# A Minibinder Against a Peptidase S74 Domain-Containing Protein

The starting design is a 68-residue minibinder that lays an N-terminal loop and two helices against its target, a peptidase S74 domain-containing protein from unclassified Caudoviricetes. All structures and binding outcomes described here are computed, not measured.

Target sequence: MSIINQNNVTLYSNNEPMSATVFNRPLQQIINEVNAYVPPESGSTYSAGDGLSLTGTTFAVNGTVVRTTGNFTVNGAFTFSQIVTGAGFNSTSDIRLKDRVEEVDATLYNTDSIKLCEWIWRDHECVPEHLRGVYDSGVIADEVLKVFPSCVSVNDFGYKTVDYGKLAVHLILSRKE

Starting binder: FHYKPDPNIKYASPAAKIIIDSMLADFMELLEKLDASGVTDEEEQKRIINAGILKIIDKVNRKLEALN

A model of the two together, with the target as the first chain:
């Protein structure tokens, strides 16, 4: 395909002097053809997918993506395989979000059946690597489930987990003299 | 005769600039080779330059086609 038609380029004739003006004519004609064919705006176009924004030629991460600075709300579950260190951890507990609030007779809980145990973490893929073979202590989730089922959850792999903070409140407030 | 390109060339885009600069470099090379050839007859010089320009147009066209 011939984009520049050579008939639009006026070559030198026998009657023309050898000068810069004469040499520039066909060159300028070629330049004009190139500029007309290659518009200021050419090439591929891009669009921003989920989590990105595009303004002109600049991509940015939008506000739905968690970064190391700023305030973020995560509606999904997170799993941390390492220790989380922070200034504090808050749970929602406002009474306006609760129905049928009643005091509990704490003497009805068989808290003695929840024992303080020691163990060595099993060499298993669901145990964080840094804990495998390490001595530790705490409670067994099945014993907690029998007394305080609201303190026990099941993770995506089918293993029981204990909310130790919630359990501590339950144990302290249900303790007998 | 020492030819110097027009210093005031206008470019429509960066892609156009690349192609135009290459075209100008090819023309300067054409004139350099003509000067080295020892050809002094102006009619023969014009014939050689015209043939070179047609080849340069072919090269520019190939570069323009590659942009698509």

The binder's loop runs along the target's helical surface from Ala20 to Asn35. Its first helix covers target Phe23, Leu27, Ile30, Ile31 and Val34, while its second follows the target's N-terminal stretch from Met18 back to Ser2. Each candidate is made from, and compared with, the best design so far, called the reference.

## The loop beside target Asn24 and Leu27

Introduced into the binder, P7L improves the predicted affinity. The proline has no lasting contact with the target, whereas leucine rests against target Asn24 and Leu27, plausibly burying more nonpolar surface. Nearby, binder Tyr3 trades a hydrogen bond with target Asn24 for one with the Met18 backbone. This candidate becomes the reference.

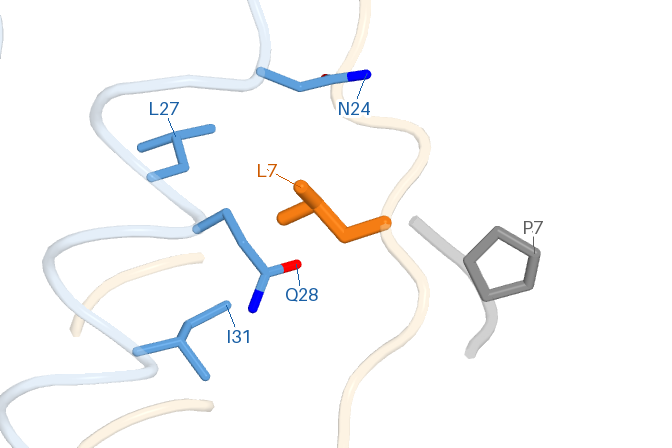
P7L beside target Asn24, Leu27, Gln28 and Ile31, with the old side chain overlaid in gray, the new one in orange and target residues in blue. Each close-up shows one of several predicted models, with close polar atoms joined by dashes; the description keeps to bonds found in a majority of the models.

Given P5L, D6A and F27A, the model expects greatly diminished binding. Binder position 5 loses target Leu27, position 6 loses its backbone hydrogen bond to target Asn24, and position 27 loses target Phe23. Removing an aromatic ring may leave this hydrophobic patch poorly covered. The edits are dropped.

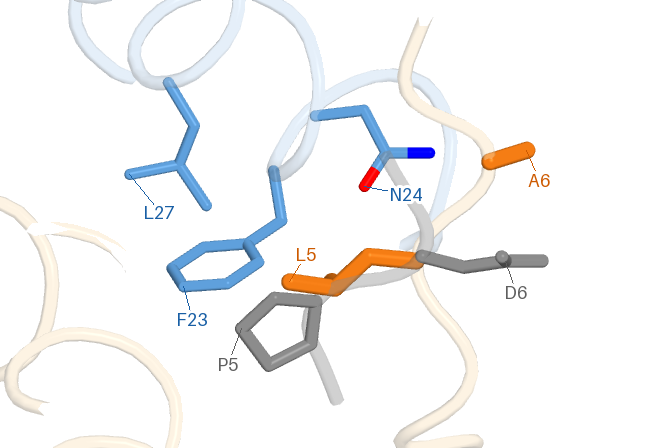
P5L and D6A near target Phe23, Asn24 and Leu27.

With D6A alone, the binder is predicted to hold the target about as firmly, and the reference stands. The hydrogen bond to target Asn24 survives, consistent with its coming from the binder's backbone.

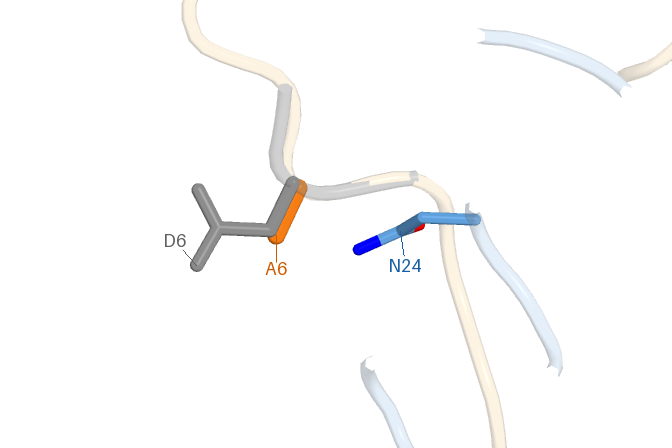
D6A beside target Asn24.

## Around target Asn35 and the N-terminal stretch

Together, K10E and E65D leave the computed affinity roughly conserved, and neither is kept. Binder position 10 retains its backbone bond to target Asn35 despite the charge reversal. The shorter Asp65 only grazes target Ile3, at no evident cost.

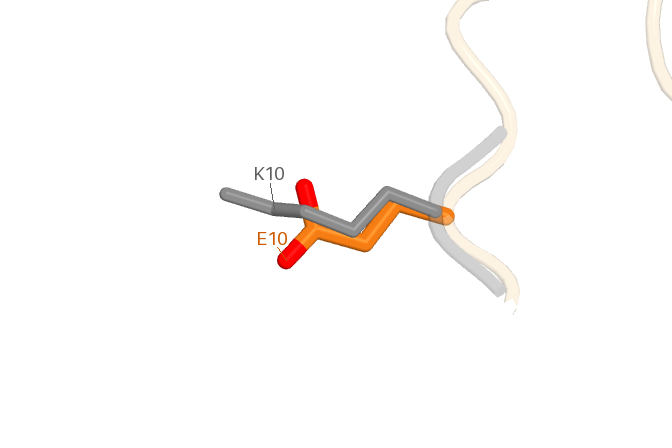
K10E, with no target residue near enough to be drawn.

Given A12Y, N50K and N61E, binding is expected to diminish, so the reference is unchanged. Binder position 12 keeps its contacts with target Asn35. Lys50 loses packing against target Tyr12, and Glu61 loses both packing against target Ile4 and a hydrogen bond to Ser2. Bonds to the target's backbone persist, but compact, neutral asparagines may fit this stretch better than longer, charged residues.

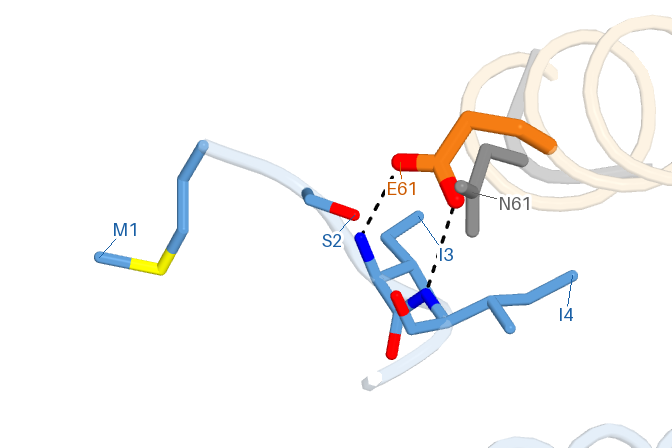
N61E beside target Met1, Ser2, Ile3 and Ile4.

## The loop over target Met18 to Phe23

With Y3K, A12L and N50E, the modelled binder holds the target far less firmly, and the candidate is set aside. Binder Tyr3 lies against target Met18, Ser19, Ala20 and Phe23, whereas lysine finds no stable partner. Leu12 and Glu50 preserve their predecessors' contacts. The lost ring is the most visible change, but bulk at position 12 or charge at position 50 could also be responsible.

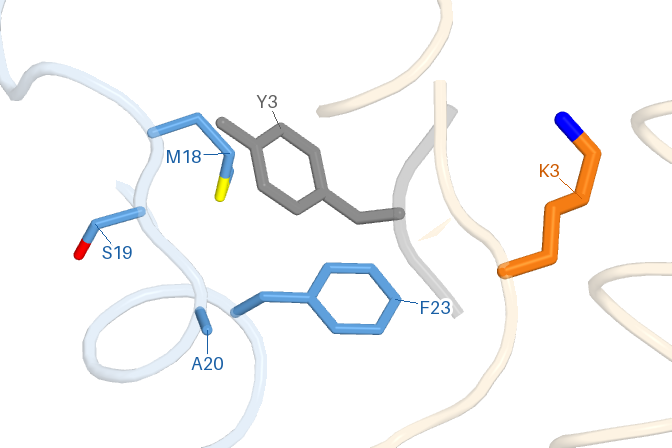
Y3K near target Met18, Ser19, Ala20 and Phe23.

Introduced alone, P5A gives an essentially conserved predicted affinity and is not adopted. Alanine gives up proline's contacts with target Phe23 and Leu27 and merely brushes Asn24, suggesting that this packing is dispensable.

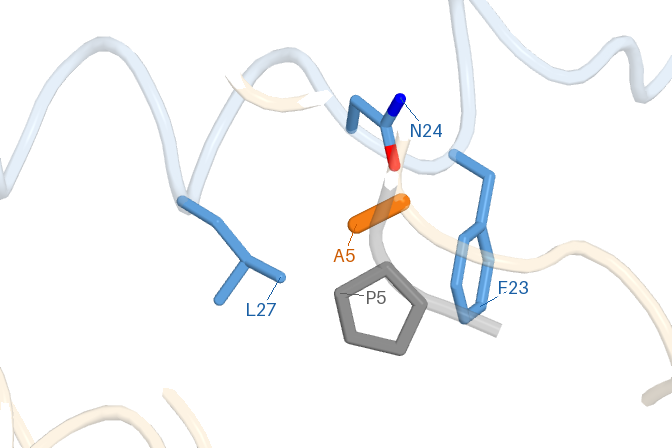
P5A near target Phe23, Asn24 and Leu27.

Given P5L alone, the model expects largely unaltered binding, so proline stays. Leucine keeps target Phe23 but loses Leu27. Since P5L and D6A are each tolerated, F27A is the likeliest cause of the large loss when all three are combined, although a joint effect remains possible.

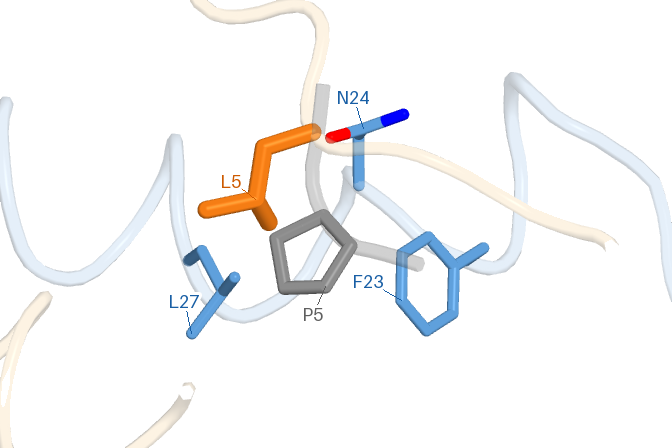
P5L near target Phe23, Asn24 and Leu27.

## The helix end at target Ile3 and Tyr37

With N8K and L64E, the binder is predicted to hold the target more firmly, and both edits enter the reference. Binder position 8 only skims target Gln28, before and after. Glu64 gives up leucine's contact with target Ile4, stays against Ile3 and Tyr37, and adds a hydrogen bond to Tyr37. A carboxylate is a good partner for a tyrosine hydroxyl, which may explain the gain.

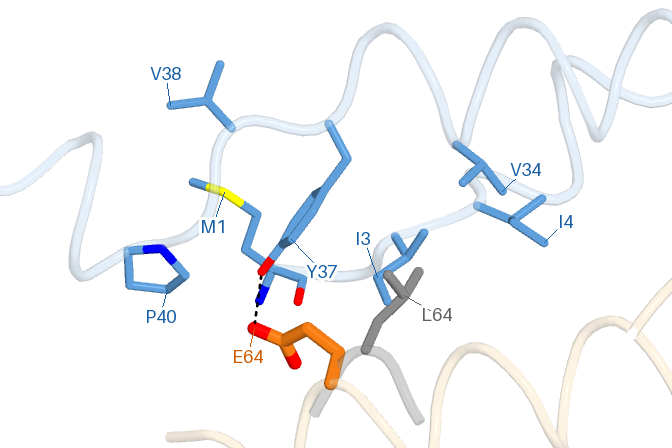
L64E among target residues including Ile3, Ile4, Val34 and Tyr37.

Introduced together, Y11F and E64L compromise the computed affinity and are discarded. Either ring at binder position 11 scarcely reaches target Asn35. Leu64 picks up target Ile4 and Val34 but forfeits the bond to Tyr37. Although the reversal is not tested alone, it strengthens the inference that this polar interaction outweighs extra nonpolar contact.

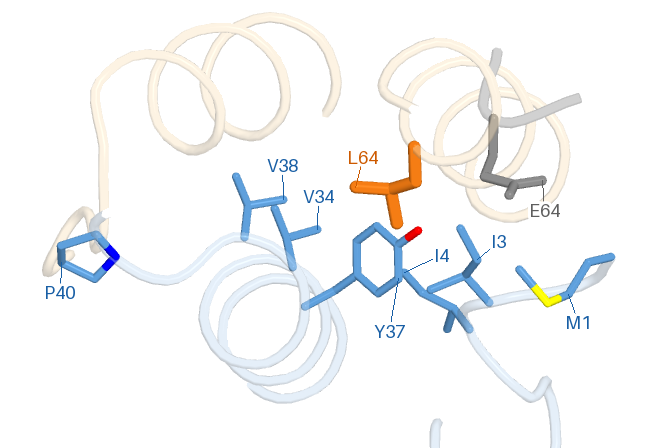
E64L among target residues including Ile3, Ile4, Val34 and Tyr37.

## The helical face from target Phe23 to Asn35

Given L7M and E43A, expected binding is about the same, and the reference stands. Methionine, also nonpolar, covers target Asn24 and Leu27 as leucine does. Binder Ala43 loses a bond to the backbone of target Asn15 and most contact with Asn14, so these appear to contribute little.

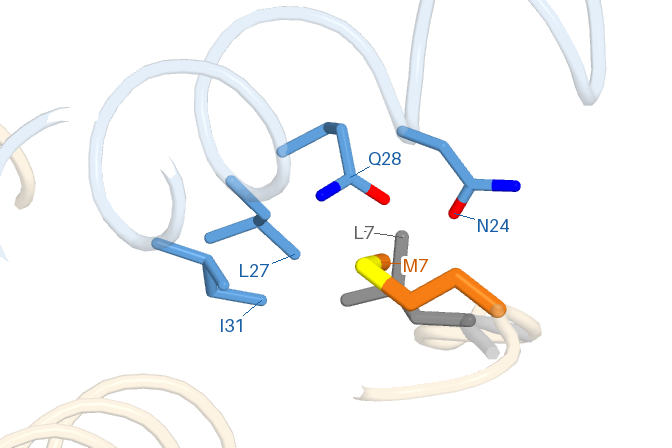
L7M beside target Asn24, Leu27, Gln28 and Ile31.

With M23H, F27M and I57L, the modelled binder holds the target less firmly, and none is retained. His23 adds contact with target Leu27 but puts a polar ring on a hydrophobic surface. Leu57 keeps isoleucine's partners and adds target Gln6. Met27, like alanine before it, fails to reach target Phe23. This again suggests a role for the phenylalanine, though the three effects cannot be separated.

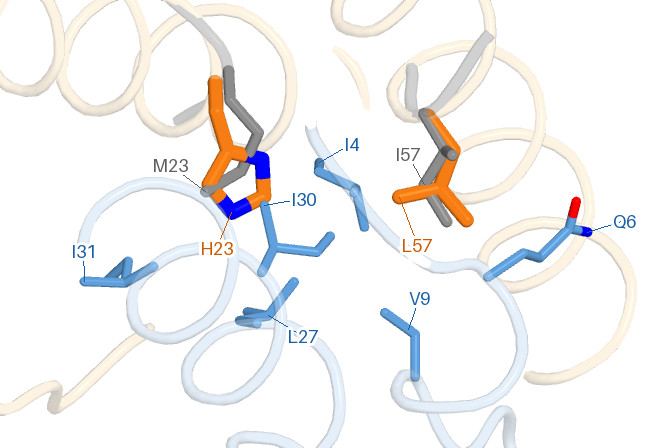
I57L and M23H with target Ile4, Gln6, Val9, Leu27, Ile30 and Ile31.

Placed in the binder, A12S and N68Q leave predicted affinity about the same and are not carried forward. Ser12 adds hydrogen bonds to target Asn35, while Gln68 loosens contact with target Pro40. The changes may cancel, or the new bonds may simply replace bonds to water.

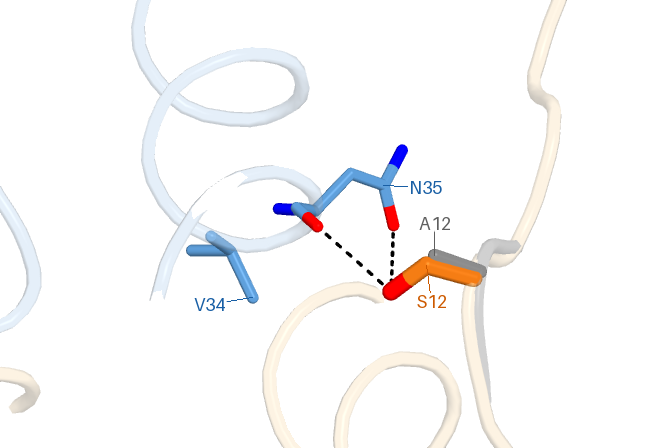
A12S beside target Val34 and Asn35.

## The flanks at target Met18 and Asn35

Given Y3R, D6N and E43Q, the model expects little change in binding, and the reference remains. Arg3 loses tyrosine's contacts, Asn6 hardly meets target Asn24, and Gln43 bonds to the backbone of target Asn14 instead of Asn15. The contacts do not explain this tolerance. It does caution against blaming the earlier Y3K candidate's decline on the missing ring alone.

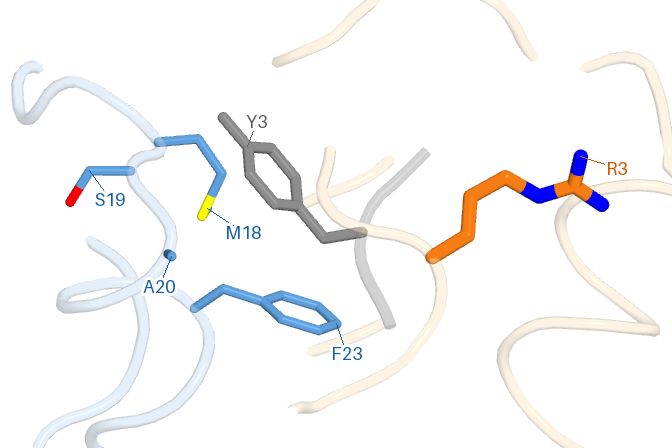
Y3R near target Met18, Ser19, Ala20 and Phe23.

With Y3W, D6A and A16K, the binder is predicted to hold the target more firmly, and all three are kept. Trp3 covers the same target residues as tyrosine, without the bond to the Met18 backbone, and Ala6 retains its backbone bond to target Asn24. Where binder Ala16 only grazes target Val34 and Asn35, lysine lies against both and bonds to the backbone of Asn35 and Tyr37. Its long chain and terminal amine suit a nonpolar surface edged with carbonyls, though the broader tryptophan ring may also contribute.

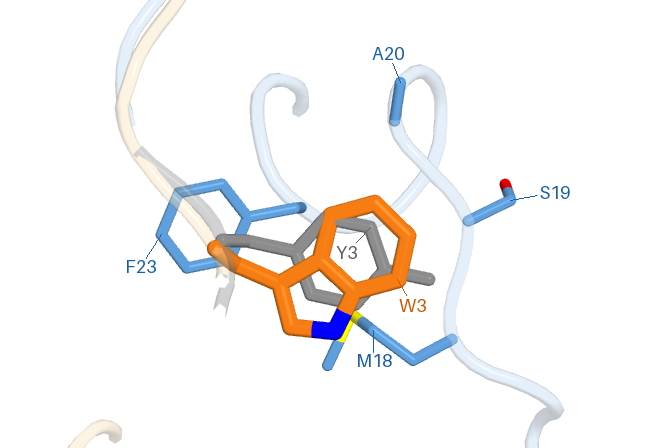
Y3W against target Met18, Ser19, Ala20 and Phe23.

## The interface as a whole

This last candidate is the best overall. It carries Y3W, D6A, P7L, N8K, A16K and L64E, and its predicted binding is far better than that of the starting design, with a confidently modelled interface.

Final binder: FHWKPALKIKYASPAKKIIIDSMLADFMELLEKLDASGVTDEEEQKRIINAGILKIIDKVNRKEEALN

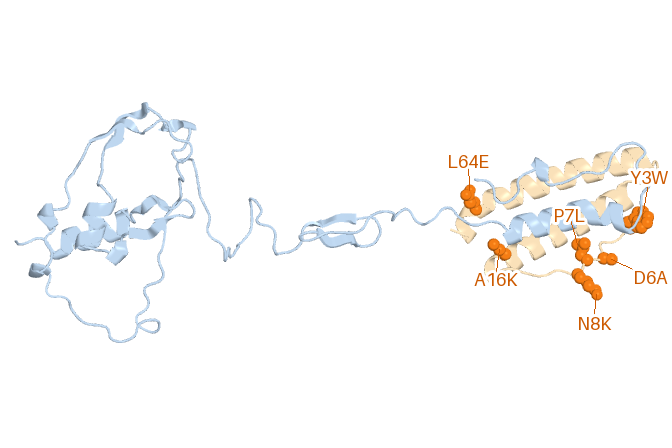
The final complex, with the target in pale blue, the binder in pale orange and side chains that differ from the start as orange spheres.

The predictions favor nonpolar cover for the target's helical face: leucine or methionine at binder position 7, and phenylalanine at 27 against target Phe23 and Leu27. Binder Ile20, Met23, Ile53 and Ile57 extend this packing, while Asn50 and Asn61 bond to the backbone of the target's N-terminal stretch. At the edges, the favored binder combines tryptophan at 3, lysine at 16 and glutamate at 64, the last two hydrogen bonding with target Tyr37. Binder positions 5, 6, 10 and 43 are comparatively permissive.

The changes to avoid, all inferred from combined edits, are removing the ring at binder position 27, placing a polar ring at 23, adding charge at 50 or 61, adding bulk at 12, and returning position 64 to leucine.